A binder for this site on 7,8-dihydroneopterin aldolase from Porphyromonas must engage an uneven surface, where a short helix meets strand segments and proline-bearing loops. Aromatic and aliphatic side chains lie among polar groups. The chemical problem is to cover the nonpolar surface without stripping water from polar atoms that then find no partner.

The target sequence is: MQIHPEQTISLTDLEFYSFHGVLEQERVVGAHYLVSLSVSGSFEDAMRNDSIEDTVNYAELHRIAQEEMASPSDLLEHVVYRILARIGDMDSRKQIKEATVSITKKAPPIASFQGSGASFTATAVF

The starting design, a helical minibinder of 63 residues, is: NRRTPAEQRLYDLAGAIMEAMEYLFKRRGSASARRALEREREVVANNPALHRAYWEYYEEKQQ

Predicted structure:
């Protein structure tokens, strides 16, 4: 059996109630958000050895998302940037080659909006 | 654009909620105001029709 040299750790549809947005009323009302993130890299040692030290801790990834979503910004682009930067910073063993963060604002402040939300997604290469 | 009577009632409710939330937001240094604001946020966030009416009211208020 040969394992592909790249593996992915994901947190999918993390739920937050946050106050991002350019409109002052968005700071008053807030919105429901979904955050999905994935980190891709080399985790085969963790697969083989069953050792937390050989992987990237998804509890720490969750904490990063939680803290950055709790700090209001005008743009989702900036929040995504802050999360990606911290993912890179937390990877002391340089296991992560690529990370993707997606933030969806559910029910954006658009009266005629009919949909599941407005999203921004970006990928960083380390 | 005309609203049905039901749509108008939601619009009027949304306006009342917006005014209450703005009042509470200005007083958010108070723990009781923060708790009340949080309850109003839940009312709007958990009702899609009211949420749409809220932002419709906001858009018309800006005109």

All structures and binding effects described here are computed estimates, which only experiments could confirm. Each step makes one edit to the binder and is compared with the running best, initially the starting design.

## Step 1: Leu37→Gln

With Leu37→Gln in the binder's second helix, computed binding goes down sharply. The leucine only grazes target Val28, yet the glutamine variant has no reliably predicted placement on the target. So light a contact does not explain the loss, though a polar amide may be unwelcome beside the valine or may disturb the binder's own packing. The starting design is kept.

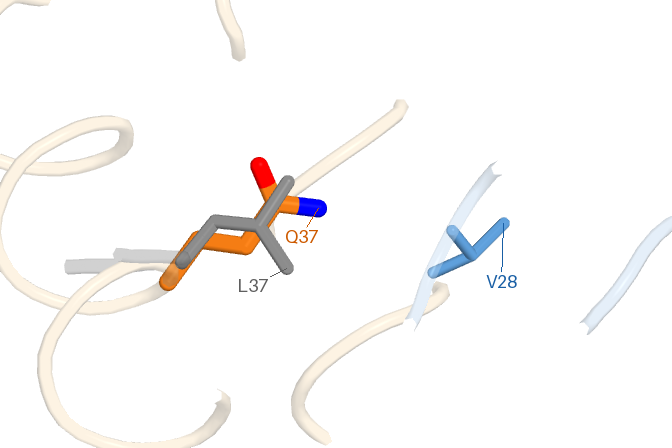
Leu37→Gln near target Val28, with the old side chain in gray, the new one in orange and target residues in blue. Each close-up shows one of several predicted models, with close polar atoms joined by dashes; a bond that most other predictions lack is treated as absent in the text.

## Step 2: Phe25→Glu

Phe25→Glu, in the first helix, is predicted to destabilize the complex severely, and is discarded. The phenyl ring lies against target Arg27 and Val28, whereas the glutamate variant finds no dependable binding position. A carboxylate might seem a natural partner for the arginine, but the cost of removing its water beside the valine probably outweighs any attraction.

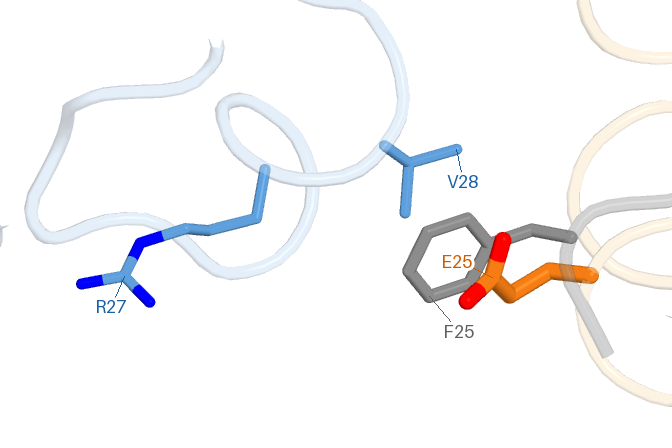
Phe25→Glu beside target Arg27 and Val28.

## Step 3: Arg41→Ile

Arg41→Ile, in the second helix, sends computed binding far down. Arginine does double duty here, packing against target Tyr17, Phe19 and Val29 while hydrogen bonding to the backbone of Arg27 and Val28. Isoleucine is shorter and has no side-chain donor, which plausibly explains why the variant cannot be placed with confidence. Arg41 stays.

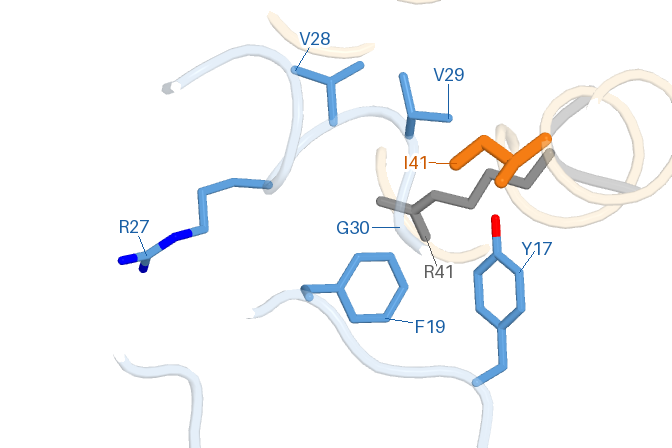
Arg41→Ile overlaid on the earlier design's pose, with target Tyr17, Phe19 and Arg27 through Gly30.

## Step 4: Glu38→Met

With Glu38→Met, also in the second helix, computed binding goes up. Glutamate makes no persistent contact with the target, while methionine rests against target Tyr17. Its flexible, polarizable thioether suits an aromatic ring and is cheap to take out of water, a likely source of the gain.

Elsewhere, binder Glu22 gains a hydrogen bond to target Gln25, binder Trp55 loses contact with target Glu26, and binder Glu59 gives up its hydrogen bond to the backbone of target Ala111. The Met38 design becomes the running best.

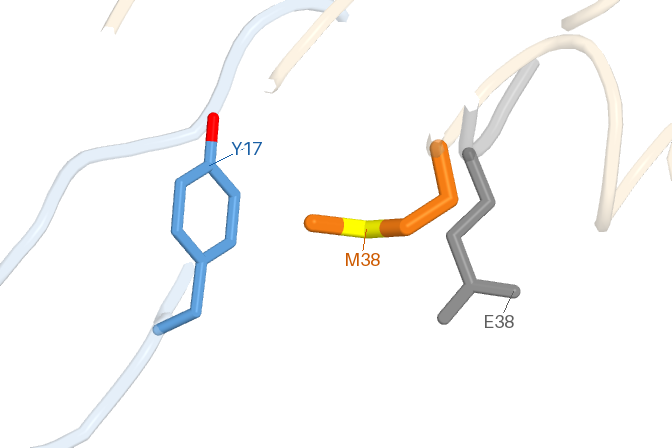
Glu38→Met next to target Tyr17.

## Step 5: Glu22→Phe

Glu22→Phe, in the first helix, is predicted to destabilize the complex greatly. The glutamate's hydrogen bond to target Gln25 disappears, and the ring finds no lasting contact in its place. Binder Phe25 also leaves target Arg27, although binder Asn46 gains a hydrogen bond to target His32. In this setting the edit seems to surrender a polar interaction for bulk that goes unused, so Glu22 is retained.

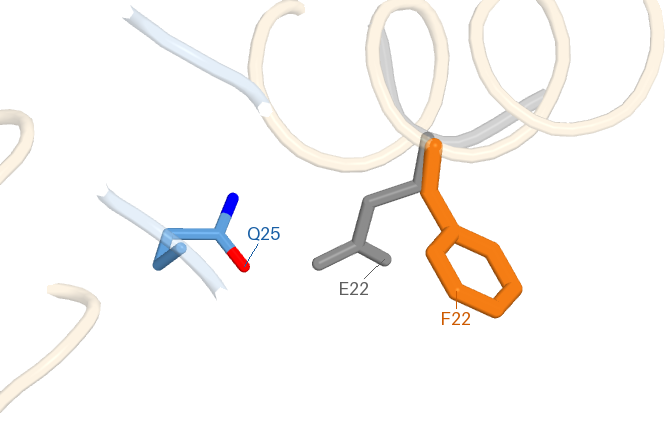
Glu22→Phe near target Gln25.

## Step 6: Phe25→Glu

Phe25→Glu is tried again, now with Met38 present, and computed binding again falls steeply. The ring's contacts with target Arg27 and Val28 give way to an uncertain docking arrangement. Methionine on the neighbouring helix evidently cannot offset the apparent cost of this carboxylate, and the edit is dropped.

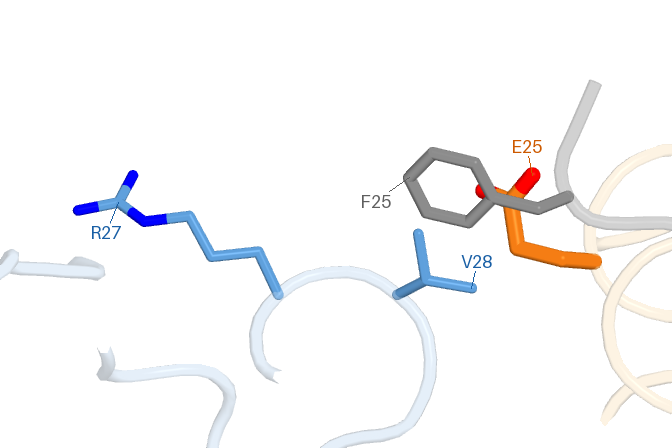
Phe25→Glu in the Met38 design, beside target Arg27 and Val28.

## Step 7: Trp55→Val

For Trp55→Val in the third helix, the prediction is a strongly destabilized complex. The indole spans target Gln25, Val29, Pro109 and Ala111, bridging the short helix and a proline-rich loop. With valine, no convincing bound arrangement emerges. A small branched side chain presumably cannot cover that distance, however hydrophobic it is. Trp55 stays.

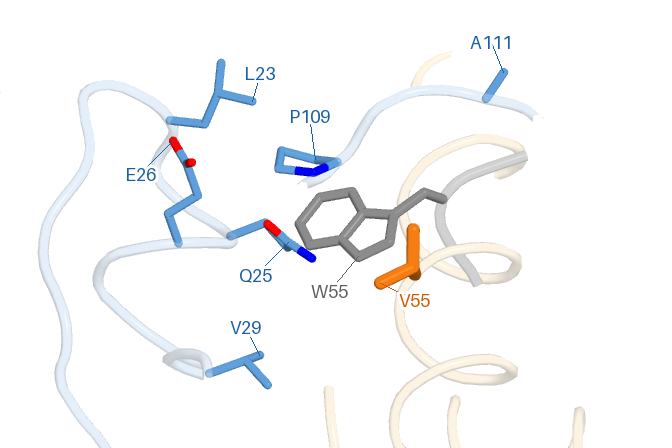
Trp55→Val among target residues including Gln25, Val29, Pro109 and Ala111.

## Step 8: Arg41→His

Arg41→His lowers computed binding by a wide margin and is not adopted. Arginine's packing on target Tyr17, Phe19 and Val29 and its backbone hydrogen bonds have no clear counterpart, because the variant's placement is unresolved. Histidine can donate a hydrogen bond, but it is shorter and usually neutral, and probably cannot reach the same acceptors.

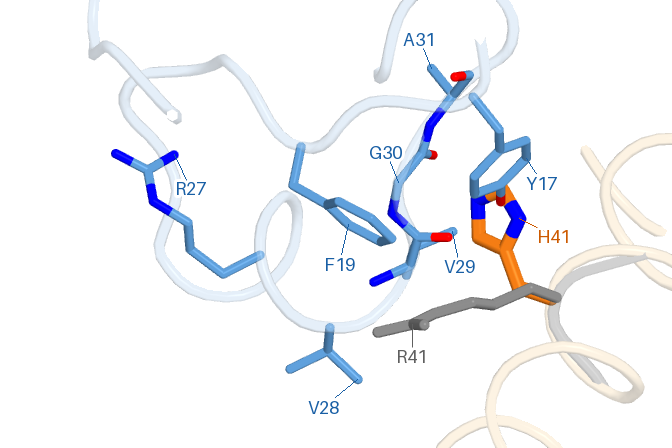
Arg41→His overlaid on the earlier design's pose, with target Tyr17, Phe19 and Arg27 through Ala31.

## Step 9: Val43→Leu

Val43→Leu, in the second helix, leaves computed binding essentially unchanged. Neither side chain makes a sustained contact with the target, so a conservative exchange has little to act on. Binder Glu59 recovers its hydrogen bond to the backbone of target Ala111, without a discernible net benefit. The running best keeps Val43.

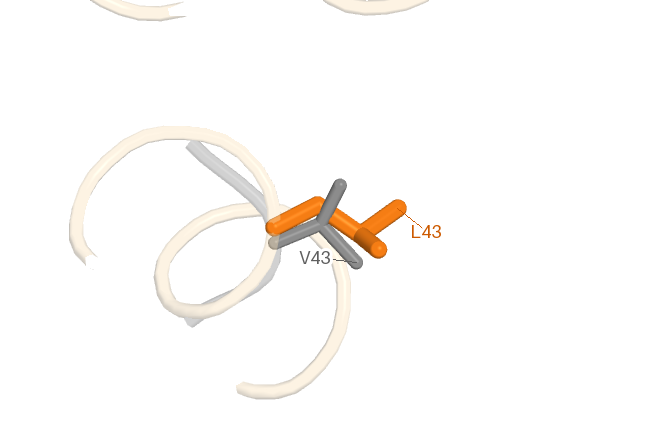
Val43→Leu, with no target residue close enough to be drawn.

## Step 10: Arg41→Tyr

Arg41→Tyr is predicted to destabilize the complex heavily. Where arginine fits against target Tyr17, Phe19 and Val29, tyrosine yields no trustworthy model of the bound state. It offers both nonpolar surface and a donor, but a rigid ring with a hydroxyl seems a poor substitute for a flexible chain that brings a charged guanidinium to the backbone of target Arg27 and Val28. The edit is set aside.

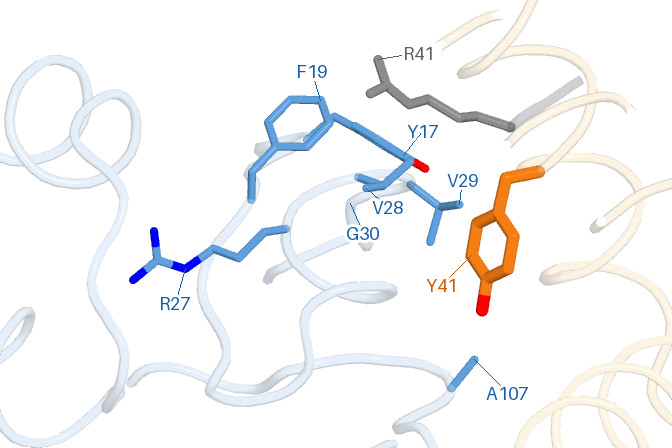
Arg41→Tyr with target Tyr17, Phe19, Arg27 through Gly30, and Ala107.

## Step 11: Trp55→Leu

Computed binding drops a long way with Trp55→Leu. In place of the indole's broad contact with target Gln25, Val29, Pro109 and Ala111, leucine merely brushes Gln25 and Ala107.

The effects spread. Binder Met38 and Arg41 both come off target Tyr17, and binder Glu22 loses its hydrogen bond to target Gln25. Binder Ala45 now touches target Tyr17 and bonds through its backbone to His32, while binder His51 bonds to the backbone of target Gly30. These gains do not compensate, suggesting that tryptophan helps position the rest of the interface. It is retained.

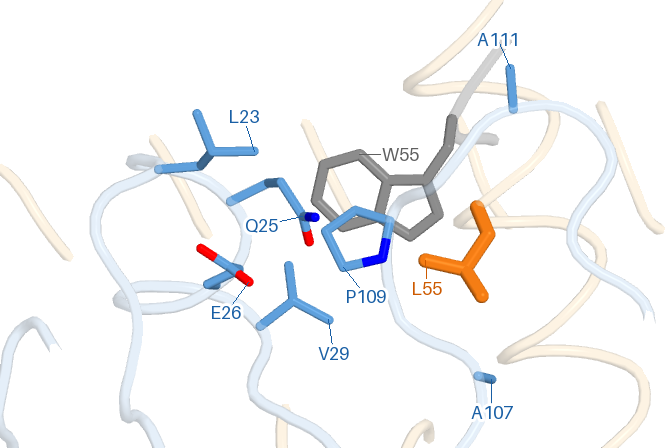
Trp55→Leu among target residues including Gln25, Val29, Ala107, Pro109 and Ala111.

## Step 12: Arg41→Val

Arg41→Val brings a large fall in computed binding, and the running best stands. Valine cannot supply the hydrogen bonds to target Arg27 and Val28, it has little length to offer Tyr17, Phe19 and Val29, and the variant settles into no credible pose. Together with isoleucine, histidine and tyrosine, it suggests that this position needs reach and hydrogen-bond donation in one side chain.

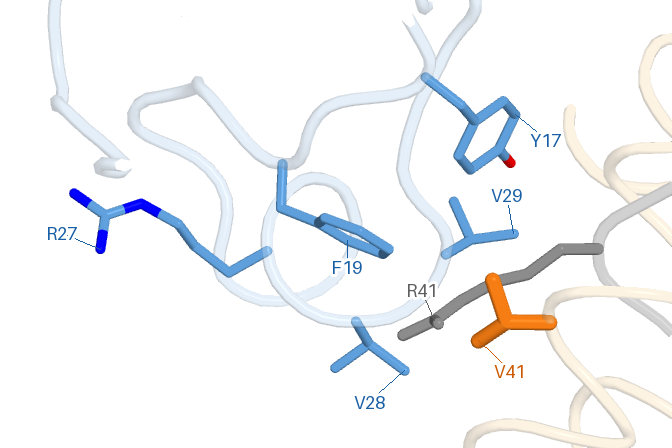
Arg41→Val with target Tyr17, Phe19, Arg27, Val28 and Val29.

## Step 13: Phe25→Gln

The complex is predicted to be greatly destabilized by Phe25→Gln, which is also discarded. The ring's packing on target Arg27 and Val28 is removed, and the binder's position becomes uncertain. Since glutamine is neutral, charge alone is unlikely to explain the glutamate results. A polar side chain of either kind appears poorly accommodated here.

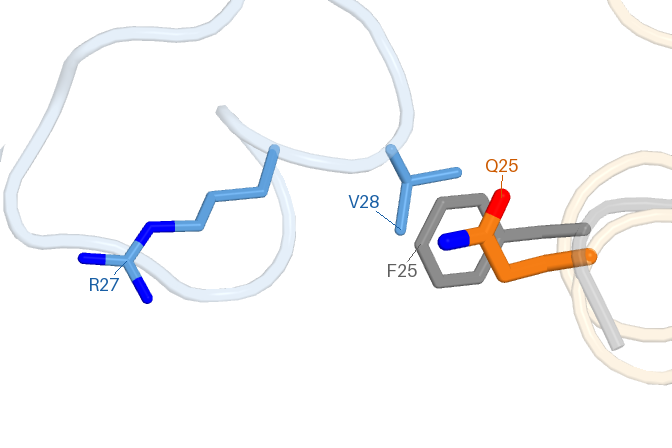
Phe25→Gln on the binder, beside target Arg27 and Val28.

## Step 14: Trp55→Tyr

With Trp55→Tyr, computed binding goes down substantially. Tyrosine keeps the contacts with target Gln25 and Pro109 but loses those with Val29 and Ala111. A new hydrogen bond from binder Asn46 to target His32 does not make up the difference. Aromatic character alone seems insufficient, and the full breadth of the indole is probably what counts. The design continues with Trp55.

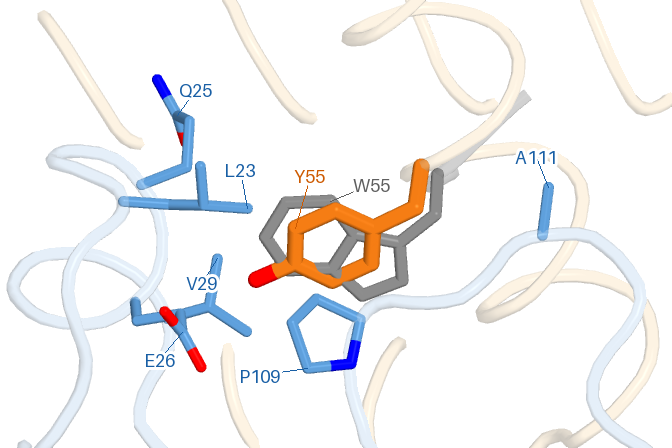
Trp55→Tyr among target residues including Gln25, Val29, Pro109 and Ala111.

## Step 15: Phe25→Gly

Phe25→Gly is predicted to stabilize the complex. The ring's packing on target Arg27 and Val28 shrinks to a glancing contact with Val28, and the binder shifts on the target. Binder Arg28 now lies against target Phe19 and hydrogen bonds to the backbone of Arg27, taking over contacts that binder Arg41 relinquishes. Binder Arg34 gains a hydrogen bond to the backbone of target Tyr17, while binder Glu22 loses its bond to target Gln25.

The ring is therefore dispensable. Glycine probably makes room for a different fit without introducing the polar side chain that glutamate and glutamine bring. The design carrying Met38 and Gly25 becomes the running best.

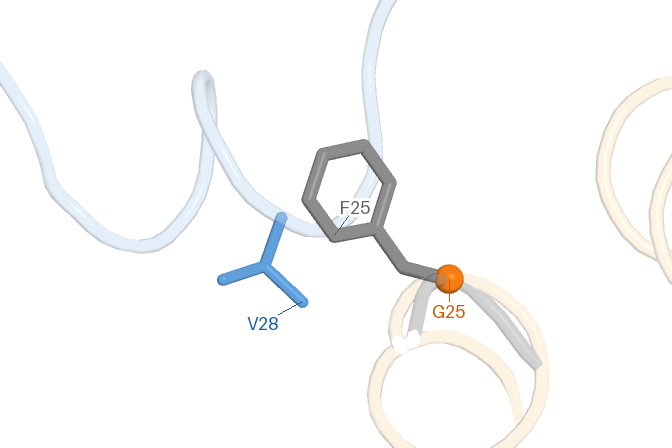
Phe25→Gly near target Val28, with the old binder overlaid on the variant's pose.

## Step 16: Gly25→Asn

Gly25→Asn drives computed binding steeply down. Glycine just skims target Val28, and with asparagine no well-defined complex is obtained. The shifted arrangement may leave too little room for a side chain, and the amide repeats the polarity of the other disfavored replacements. Gly25 is kept.

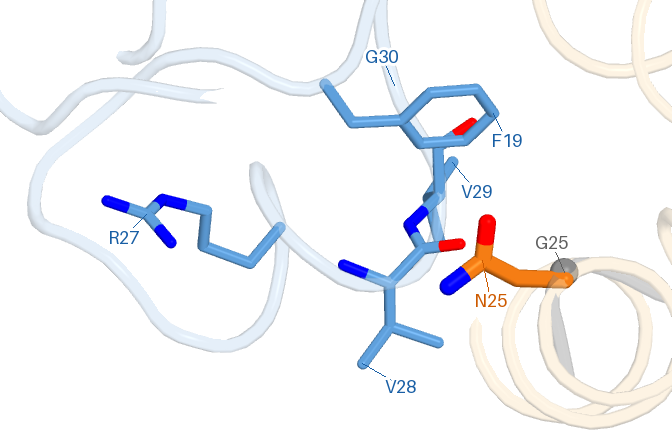
Gly25→Asn overlaid on the earlier design's pose, with target Phe19 and Arg27 through Gly30.

## Step 17: Glu22→Phe

When Glu22→Phe is made in the Gly25 design, computed binding goes up. Glutamate here has only faint contact with target Gln25, Val28 and Val29, whereas the ring packs against these and Glu24. Binder Tyr58 also gains hydrogen bonds to the backbone of target Glu24 and Gln25.

The same edit was strongly unfavorable in step 5, and the two backgrounds differ only at binder position 25, about one helical turn away. Removing Phe25 apparently lets a ring at position 22 reach the target's helix, and the glutamate no longer has a hydrogen bond to lose. Phe22 is carried forward.

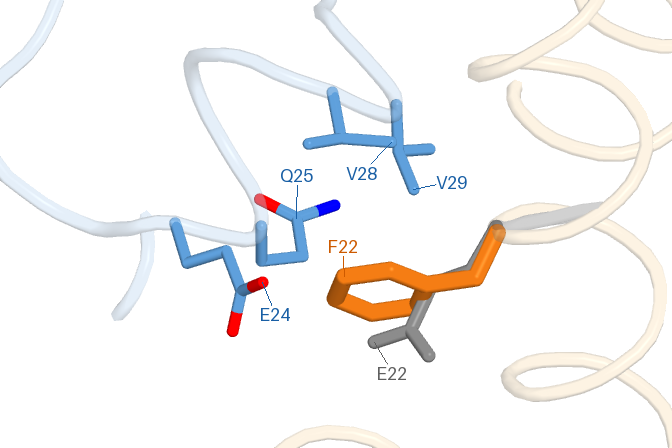
Glu22→Phe beside target Glu24, Gln25, Val28 and Val29.

## The resulting design

The overall best combines Glu38→Met, Phe25→Gly and Glu22→Phe. Its computed binding is far above that of the starting design, and its interface is predicted with confidence.

Its sequence is: NRRTPAEQRLYDLAGAIMEAMFYLGKRRGSASARRALMREREVVANNPALHRAYWEYYEEKQQ

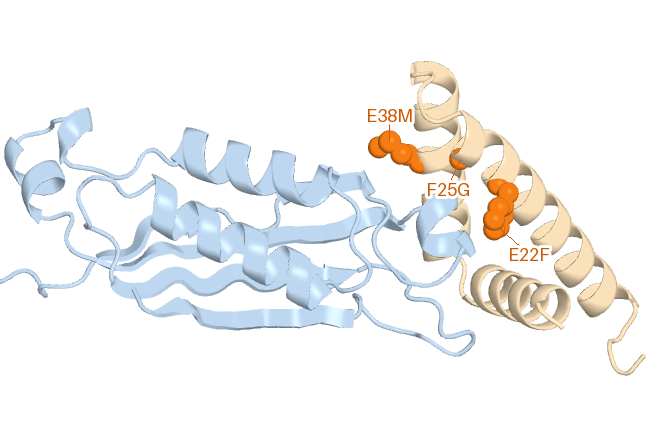
The whole final complex, with the target in pale blue, the binder in pale orange and the side chains that differ from the start as orange spheres.

## What the target wants from a binder

The predictions favor nonpolar cover for the target's aromatic residues and valines. Binder Met38 packs on target Tyr17 and His32, Leu37 on Tyr17, Phe19 and Val29, and Phe22 on the short helix, beside Met21 on Val29. The ring at position 22 is favored only with glycine opening space at position 25. A broad indole at position 55 links target Gln25 to Pro109 and Ala111.

They also favor long donors for the target's backbone. In the final model, binder Arg41 packs on target Tyr17, Ala31 and His32 and bonds to Gly30 and Ala107. Binder Arg28 bonds to target Arg27 and Val28, Arg34 to Tyr17, and His51 to Ile110, while binder Tyr54 and Tyr58 engage target Gln25. Of these, only Arg41 was tested by substitution, and that was before the pose shifted.

The changes predicted to be most costly are polar side chains at binder position 25, glutamine at 37, aliphatic or ring replacements for Arg41, and smaller residues at 55. Such preferences can depend on neighbouring residues, so an edit disfavored in one pose may deserve another look once the binder has moved.